Designing a minibinder against an amino acid permease

A lysine flanked by leucines places a positive charge in the middle of a greasy helical face on the target, an amino acid permease from an Actinomycetes bacterium. That face and the edge of a neighboring sheet form the site for a 63-residue minibinder. All structures and binding effects described here are computed, and none was measured in an experiment.

Target sequence: MFKSIHRHYLRVDRALEANLTAGMIRPRRNTVVVLVGNVHGGAVQALSYAKSLNPNYLVAVRLVEGDEEADEVQKLWLDAGFDIPLETVYSPYRELRRPLLEFLDRLDEQYENDNVTVIIPEFVVRHWWENILHNQSALRIKRWLLFRRGTMVTSVPYHID

Starting binder sequence: MDEEELESIILQAELLLAENTDDDDDDPLLHVTYYMDDDDDNVFIVQFHTSDGTTITVPVRLD

A model of the two together, with the target as the first chain:
Amino acid sequence: MFKSIHRHYLRVDRALEANLTAGMIRPRRNTVVVLVGNVHGGAVQALSYAKSLNPNYLVAVRLVEGDEEADEVQKLWLDAGFDIPLETVYSPYRELRRPLLEFLDRLDEQYENDNVTVIIPEFVVRHWWENILHNQSALRIKRWLLFRRGTMVTSVPYHID
Amino acid sequence: MDEEELESIILQAELLLAENTDDDDDDPLLHVTYYMDDDDDNVFIVQFHTSDGTTITVPVRLD
């Protein structure tokens, strides 16, 4: 609580001013990419939110280290019955940044998009410090994507009881 | 150069999101969106989306 006090002042004051001037900005063409780390409850919540945005193109993306992992993940996706395409992106040995950014570049070339929203499902437990420790990859991904003009990143929390 | 400050802002926003997912909160946060301001590359926008459909937009400068 106390460590968010200074952030609270910043957020409240600016949010009130922004609400007075910010209209609803709805991009006419939107592409939604859901980053999938695990095929379970978090993916369902993130996919459900993604569909609610009524995107012009919706795709799930999983970074994999090779063909064996790609085949395994595609089988799990098919068995889960999701009606959204899953793209596996080759990401050898812990390299996340370049494959992800190259995928987004290819997507921009294939579709005339003004905006791309990347959705990251994030596991949330009752103890917030555990959430921070488990989401280091998500923080790096957000940092890389936020310097990309026209890209929005949305964190969608999920709980597993 | 300002990567650590951006990470701190992201962490605080997501902690606030996690803390406000309880049913006891009058305006629980459902998710948060981040993007670069269209007009100023040094400004990032953090949008909090609440269960009542309200969007709270917080511009943050990384200088």

The lysine is the target's Lys142, and it forms a salt bridge with Glu14 of the binder's helix. That helix also lays Leu6, Ile10, Leu11 and Leu15 along a target surface that includes Trp128, Ile132, Leu139, Arg143, Leu146 and Phe147. In the binder's first strand, Val32 and Tyr34 make backbone hydrogen bonds to the target's Ser155 and Val153. Each trial mutates the baseline, the best design so far, which is replaced only when a variant outperforms it.

What happens when binder glutamate 7 goes to proline, isoleucine 9 to valine and glutamate 19 to arginine? The predicted effect is negative, and the starting design stays. All three lie in the helix, but only Glu7 was touching the target, through a salt bridge to Arg143. Proline gives that up, and Leu11 leaves the target's Leu139 as the binder moves. Proline also disrupts helices, making it the likeliest cause, though it is not tested alone.

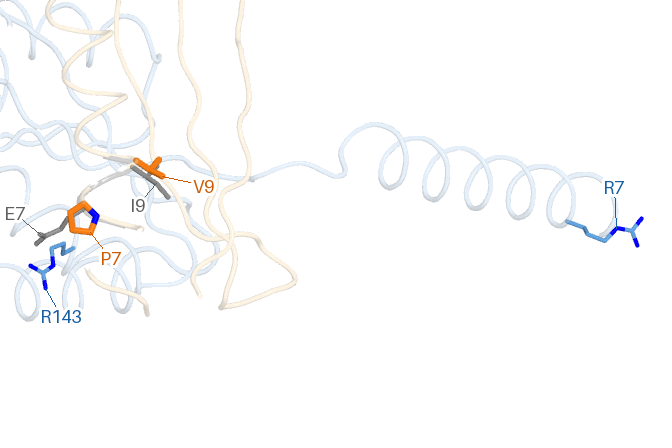
Glutamate 7 to proline and isoleucine 9 to valine near target Arg7 and Arg143, with old side chains gray, new ones orange and target residues blue. The close-ups each come from a single predicted structure, whose polar contacts are dashed; the text goes by what most predictions agree on, which may be fewer bonds.

How does the binder fare with methionine 36 to isoleucine, phenylalanine 44 to tryptophan and valine 60 to tyrosine? It comes out far behind in the prediction. In the baseline, these strand positions put Met36 against the target's Phe147 and Phe44 against Leu146, with Val60 out of contact. The variant has no reliable placement on the target, so crowding by the larger rings is only a guess.

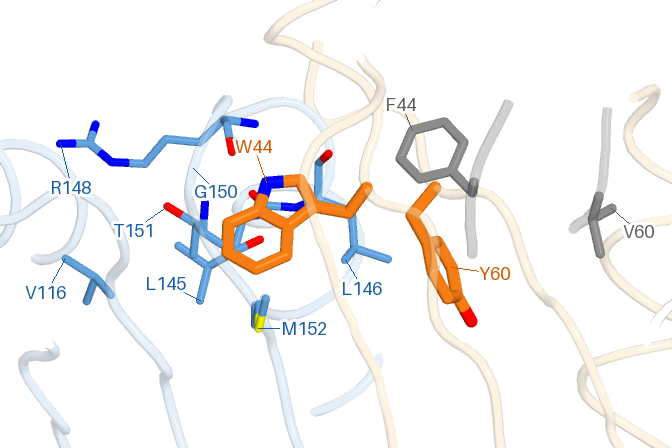
Phenylalanine 44 to tryptophan and valine 60 to tyrosine, laid onto the baseline's pose near target Leu145, Leu146 and Met152.

What about serine 8 to tryptophan in the helix, with threonine 55 to histidine and proline 59 to tryptophan in the third strand? This set is predicted to be harmful and is dropped. None of the original residues held the target, and of the new ones only Trp59 reaches it, at Arg7. The binder resettles, bringing Leu29 and Phe48 to the target's Trp128 but taking Ile10 and Leu11 off Leu139, apparently a poor exchange.

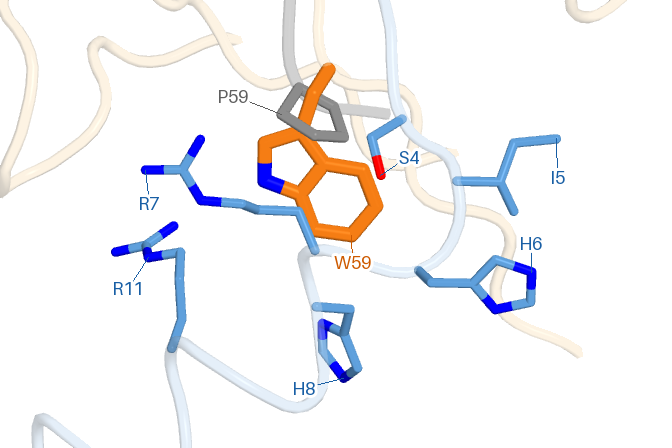
Proline 59 to tryptophan near target His6, Arg7 and Arg11, with the old binder laid onto the new pose.

What do alanine 18 to tyrosine and glutamate 19 to arginine do together? They come out ahead in the prediction and enter the baseline. Ala18, late in the helix, only grazed the target's Val124. Tyrosine lies against Val124, Trp128 and Asn131 and hydrogen-bonds to Glu122 and Asn135, while Arg19 also reaches Trp128. A ring with a polar tip seems suited to this mixed surface, although the two mutations cannot be credited separately.

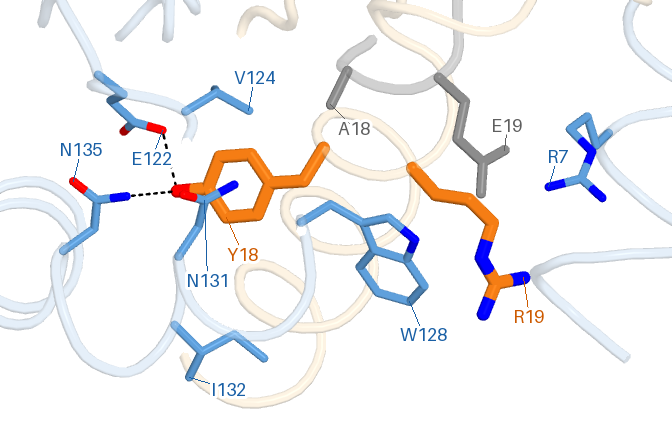
Alanine 18 to tyrosine and glutamate 19 to arginine near target Glu122, Val124, Trp128 and Asn135.

What follows from histidine 31 to alanine, in the first strand? The predicted effect is strongly positive, and the mutation is carried forward. His31 lay against the target's Tyr49, Thr154 and Val156, whereas alanine touches only Tyr49. The binder adjusts, and its own His49 now meets that tyrosine too. The histidine was probably too bulky to let the sheet sit comfortably.

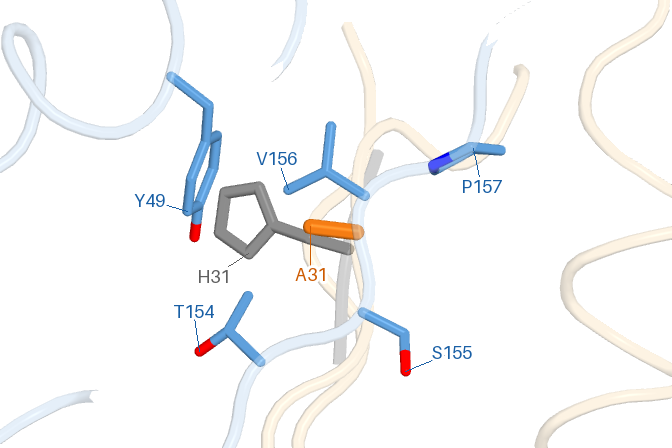
Histidine 31 to alanine beside target Tyr49, Thr154 and Val156.

How do threonine 21 to valine and valine 32 to leucine compare with this baseline? They are predicted to be harmful and are not kept. Residue 21, at the helix's end, trades the target's Pro157 for Val124, while Leu32 preserves the backbone bond to Ser155. In the altered arrangement, binder Leu17 loses Ser155 and binder His49 loses Tyr49. Either mutation could be disturbing the fit along the sheet.

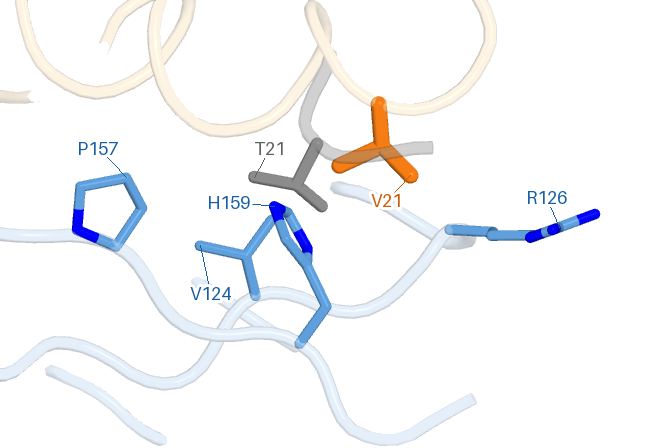
Threonine 21 to valine near target Val124 and Pro157.

What is the result of isoleucine 10 to tyrosine? The variant falls far behind in the prediction. Ile10 rested on the target's Leu139 and Lys142, and tyrosine keeps both and adds Ile132 as the binder repositions. The contacts alone do not explain the loss. One possibility is that the hydroxyl is costly to bury in such greasy surroundings.

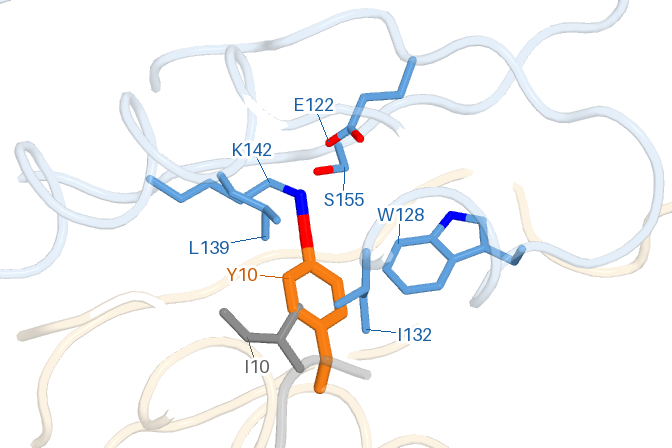
Isoleucine 10 to tyrosine near target Ile132, Leu139 and Lys142, with the old binder laid onto the new pose.

What if aspartate 37 goes to tyrosine and aspartate 41 to tyrosine? The predicted effect is strongly negative, so the baseline holds. Neither loop residue was in lasting contact with the target, and the variant finds no dependable binding position. The aspartates may help shape the turn between the binder's strands, but no contact reveals the cause.

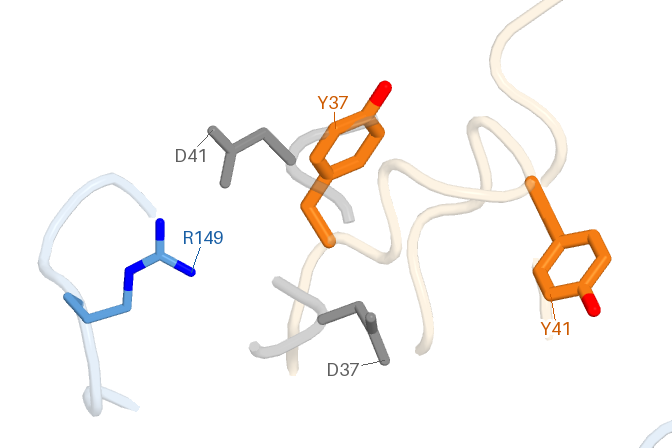
Aspartate 37 to tyrosine and aspartate 41 to tyrosine, laid onto the baseline's pose near target Arg149.

How does the design respond to arginine 19 to lysine and isoleucine 56 to leucine? The pair is predicted to be harmless but brings no gain, and is left out. Lys19 lets go of the target's Trp128, and residue 56, in the third strand, moves from the target's His6 and Tyr9 to its Leu10. These contacts appear dispensable, which hints that Tyr18 matters more than Arg19.

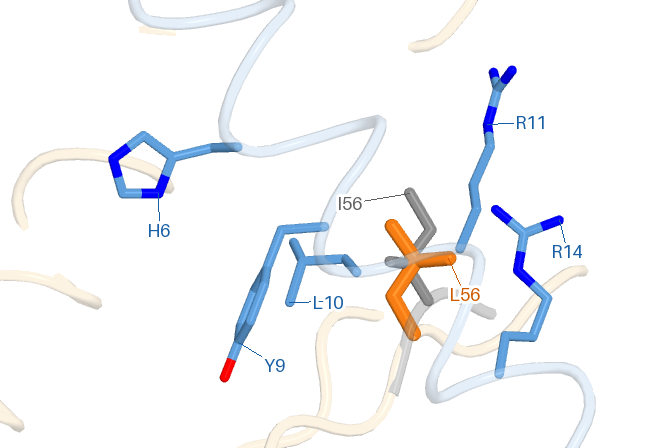
Isoleucine 56 to leucine near target His6, Tyr9 and Leu10.

What comes of glutamate 7 to aspartate, glutamate 14 to aspartate and threonine 33 to valine? The variant comes out behind in the prediction. Residue 7, which now lay against the target's Leu139, switches to a salt bridge with Arg143. Asp14 keeps the bridge to Lys142 but loses the hydrogen bond to Ser155, presumably for lack of reach. Val33 touches Met152 and Thr154, yet has no hydroxyl to bond with the latter. The lost hydrogen bonds plausibly outweigh the added bridge.

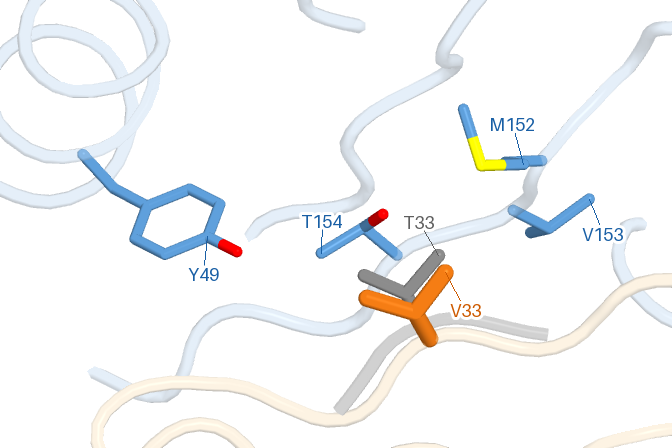
Threonine 33 to valine beside target Met152 and Thr154.

Where do valine 32 to arginine and isoleucine 56 to leucine leave the design? They are predicted to be very harmful. Arg32 keeps its backbone pairing, adds a hydrogen bond to the target's Ser155 and forms a salt bridge with Glu122. However, it also brings positive charge close to Lys142, and binder Glu14 loses its bond to Ser155. Leu56 no longer touches the target, but it was tolerated earlier, so suspicion falls on arginine intruding into this polar cluster.

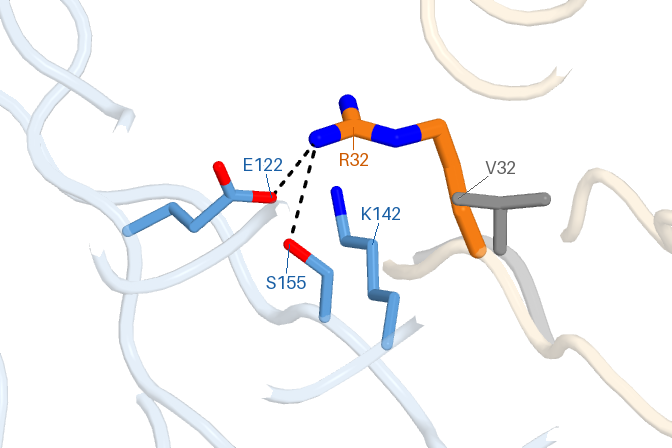
Valine 32 to arginine among target Glu122, Lys142 and Ser155.

What does phenylalanine 48 to leucine do, in the second strand? Its predicted effect is large and negative. Neither side chain maintains contact with the target, yet binder Ile10 slips from Leu139 to Leu146, and binder Thr33 loses Met152. The ring may support the binder's own core, holding helix and sheet in the arrangement the interface needs.

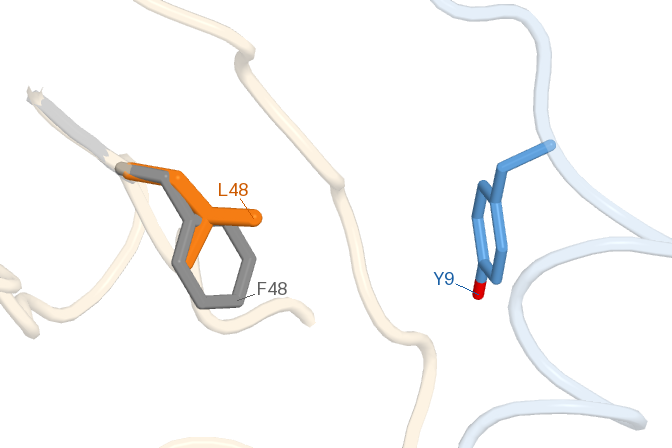
Phenylalanine 48 to leucine, with target Tyr9 drawn.

How does glutamate 14 to tyrosine turn out? It is behind in the prediction, and the baseline stands. Tyrosine abandons the target's Lys142 and Ser155 for Trp128 and Trp129, and binder Ile10 comes away from Leu139 and Lys142. Glutamate sits uncomfortably near the target's Glu122, but its salt bridge and hydrogen bond seem to repay that cost.

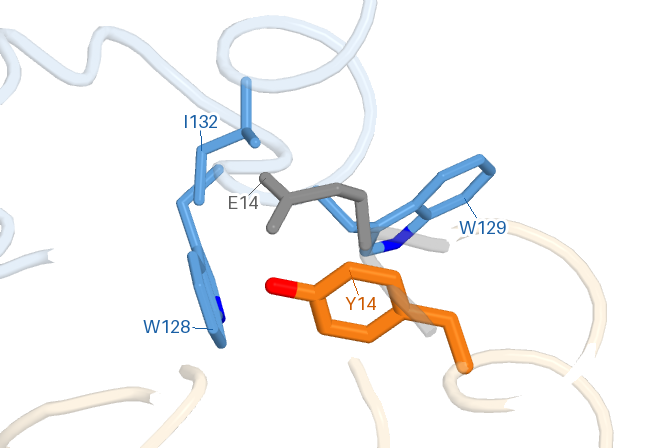
Glutamate 14 to tyrosine near target Trp128 and Trp129, with the old binder laid onto the new pose.

What changes with aspartate 37 to leucine and phenylalanine 44 to leucine? The predicted effect is neutral, and neither is adopted. Leu37 reaches from the loop to the target's Leu20. Leu44 only brushes Leu146, where phenylalanine had rested, but binder Met36 now helps cover that residue. The gains and losses may simply cancel.

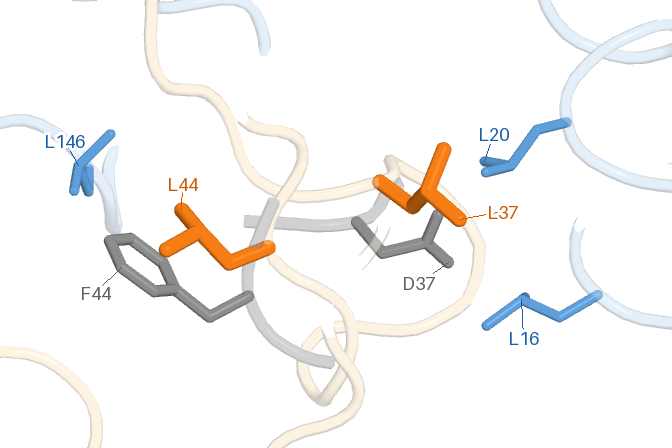
Aspartate 37 to leucine and phenylalanine 44 to leucine near target Leu20 and Leu146.

What about tyrosine 18 to histidine with aspartate 38 to tyrosine? This pair is predicted to be harmful. His18 stays against the target's Val124 and bonds to Asn131, but gives up tyrosine's hydrogen bonds to Glu122 and Asn135. In the loop, Tyr38 leans on Arg149, which aspartate had hardly touched. The shorter reach at position 18 is a reasonable suspect.

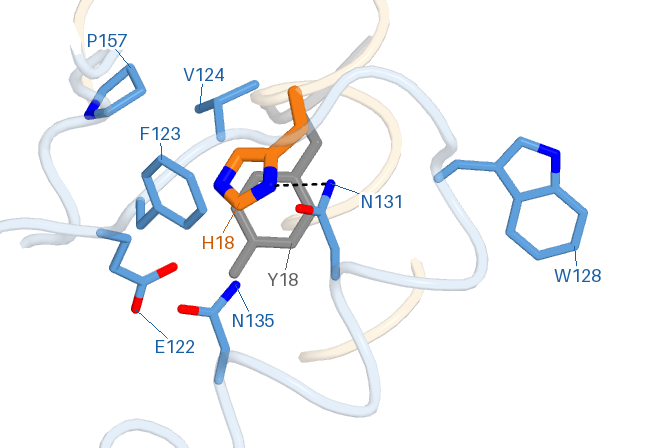
Tyrosine 18 to histidine near target Glu122, Val124, Asn131 and Asn135.

How do tyrosine 35 to phenylalanine, aspartate 38 to tyrosine and valine 58 to phenylalanine fare? They come out level in the prediction, leaving the baseline in place. Phe35 keeps the target's Met152 without needing a hydroxyl. Tyr38 hydrogen-bonds to Asn115 and, through backbone, to Arg149, while Phe58 in the third strand finds Tyr9 and Val12. These outlying contacts seem to add little, and the tolerance of Tyr38 strengthens the case against His18 in the previous trial.

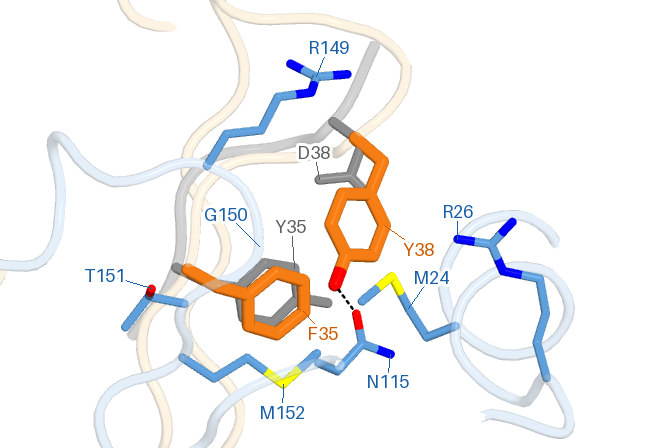
Aspartate 38 to tyrosine and tyrosine 35 to phenylalanine near target Asn115, Arg149 and Met152.

What happens with glutamate 7 to aspartate, isoleucine 10 to phenylalanine and leucine 16 to tyrosine? This set is predicted to be helpful and becomes the baseline. Asp7 keeps the target's Leu139 and adds a salt bridge to Arg143. Phe10 retains Leu139 and Lys142 and extends to Arg143, which binder Glu3 and Leu6 also meet as the helix resettles. Residue 16 loses the target's Phe2, and Tyr18 its bond to Glu122. A closer fit around Arg143 may explain the gain, though no mutation is isolated. The contrast with Tyr10 suggests that a ring can fit here if it lacks the hydroxyl.

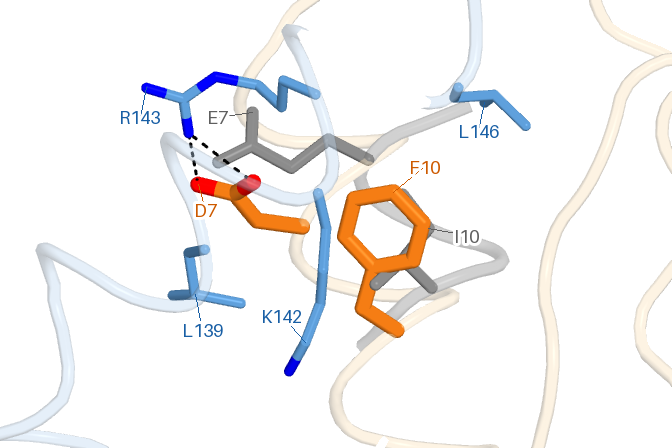
Isoleucine 10 to phenylalanine and glutamate 7 to aspartate against target Leu139, Lys142 and Arg143.

That design is the overall best, far ahead of the start in the prediction and with a confidently modelled interface. It carries Asp7, Phe10, Tyr16, Tyr18, Arg19 and Ala31.

Final binder sequence: MDEEELDSIFLQAELYLYRNTDDDDDDPLLAVTYYMDDDDDNVFIVQFHTSDGTTITVPVRLD

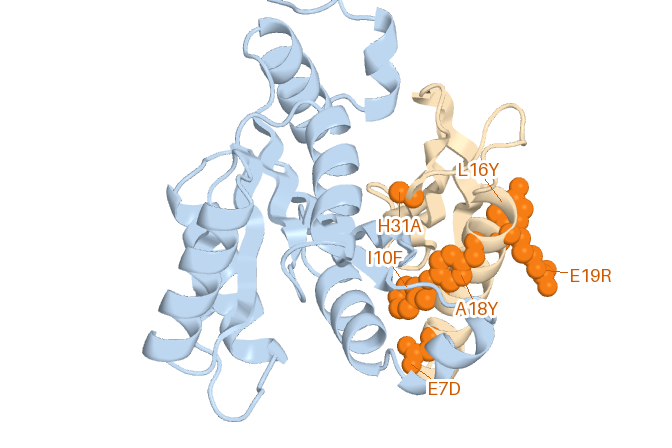
The final complex, with the target pale blue, the binder pale orange and the side chains that differ from the start as orange spheres.

For this target, the predictions favor a binder helix with nonpolar side chains at positions 6, 10, 11 and 15, covering the surface from Trp128 to Phe147. They favor acids at binder positions 3 and 7 facing the target's Arg143, a glutamate at 14 that reaches both Lys142 and Ser155, and a tyrosine at 18 beside Val124. Along the sheet, they favor backbone pairing through binder Val32 and Tyr34, a threonine at 33 to bond with the target's Thr154 and, most clearly, a small residue at 31 opposite the target's Tyr49. Binder Met36 and Phe44 cover the target's Leu146, and binder Phe48 is worth keeping despite its lack of direct contact. The predictions argue against tyrosine at 10 or 14 and, less directly, against proline in the helix, arginine at 32 and large rings added around the edges simply to touch more of the target.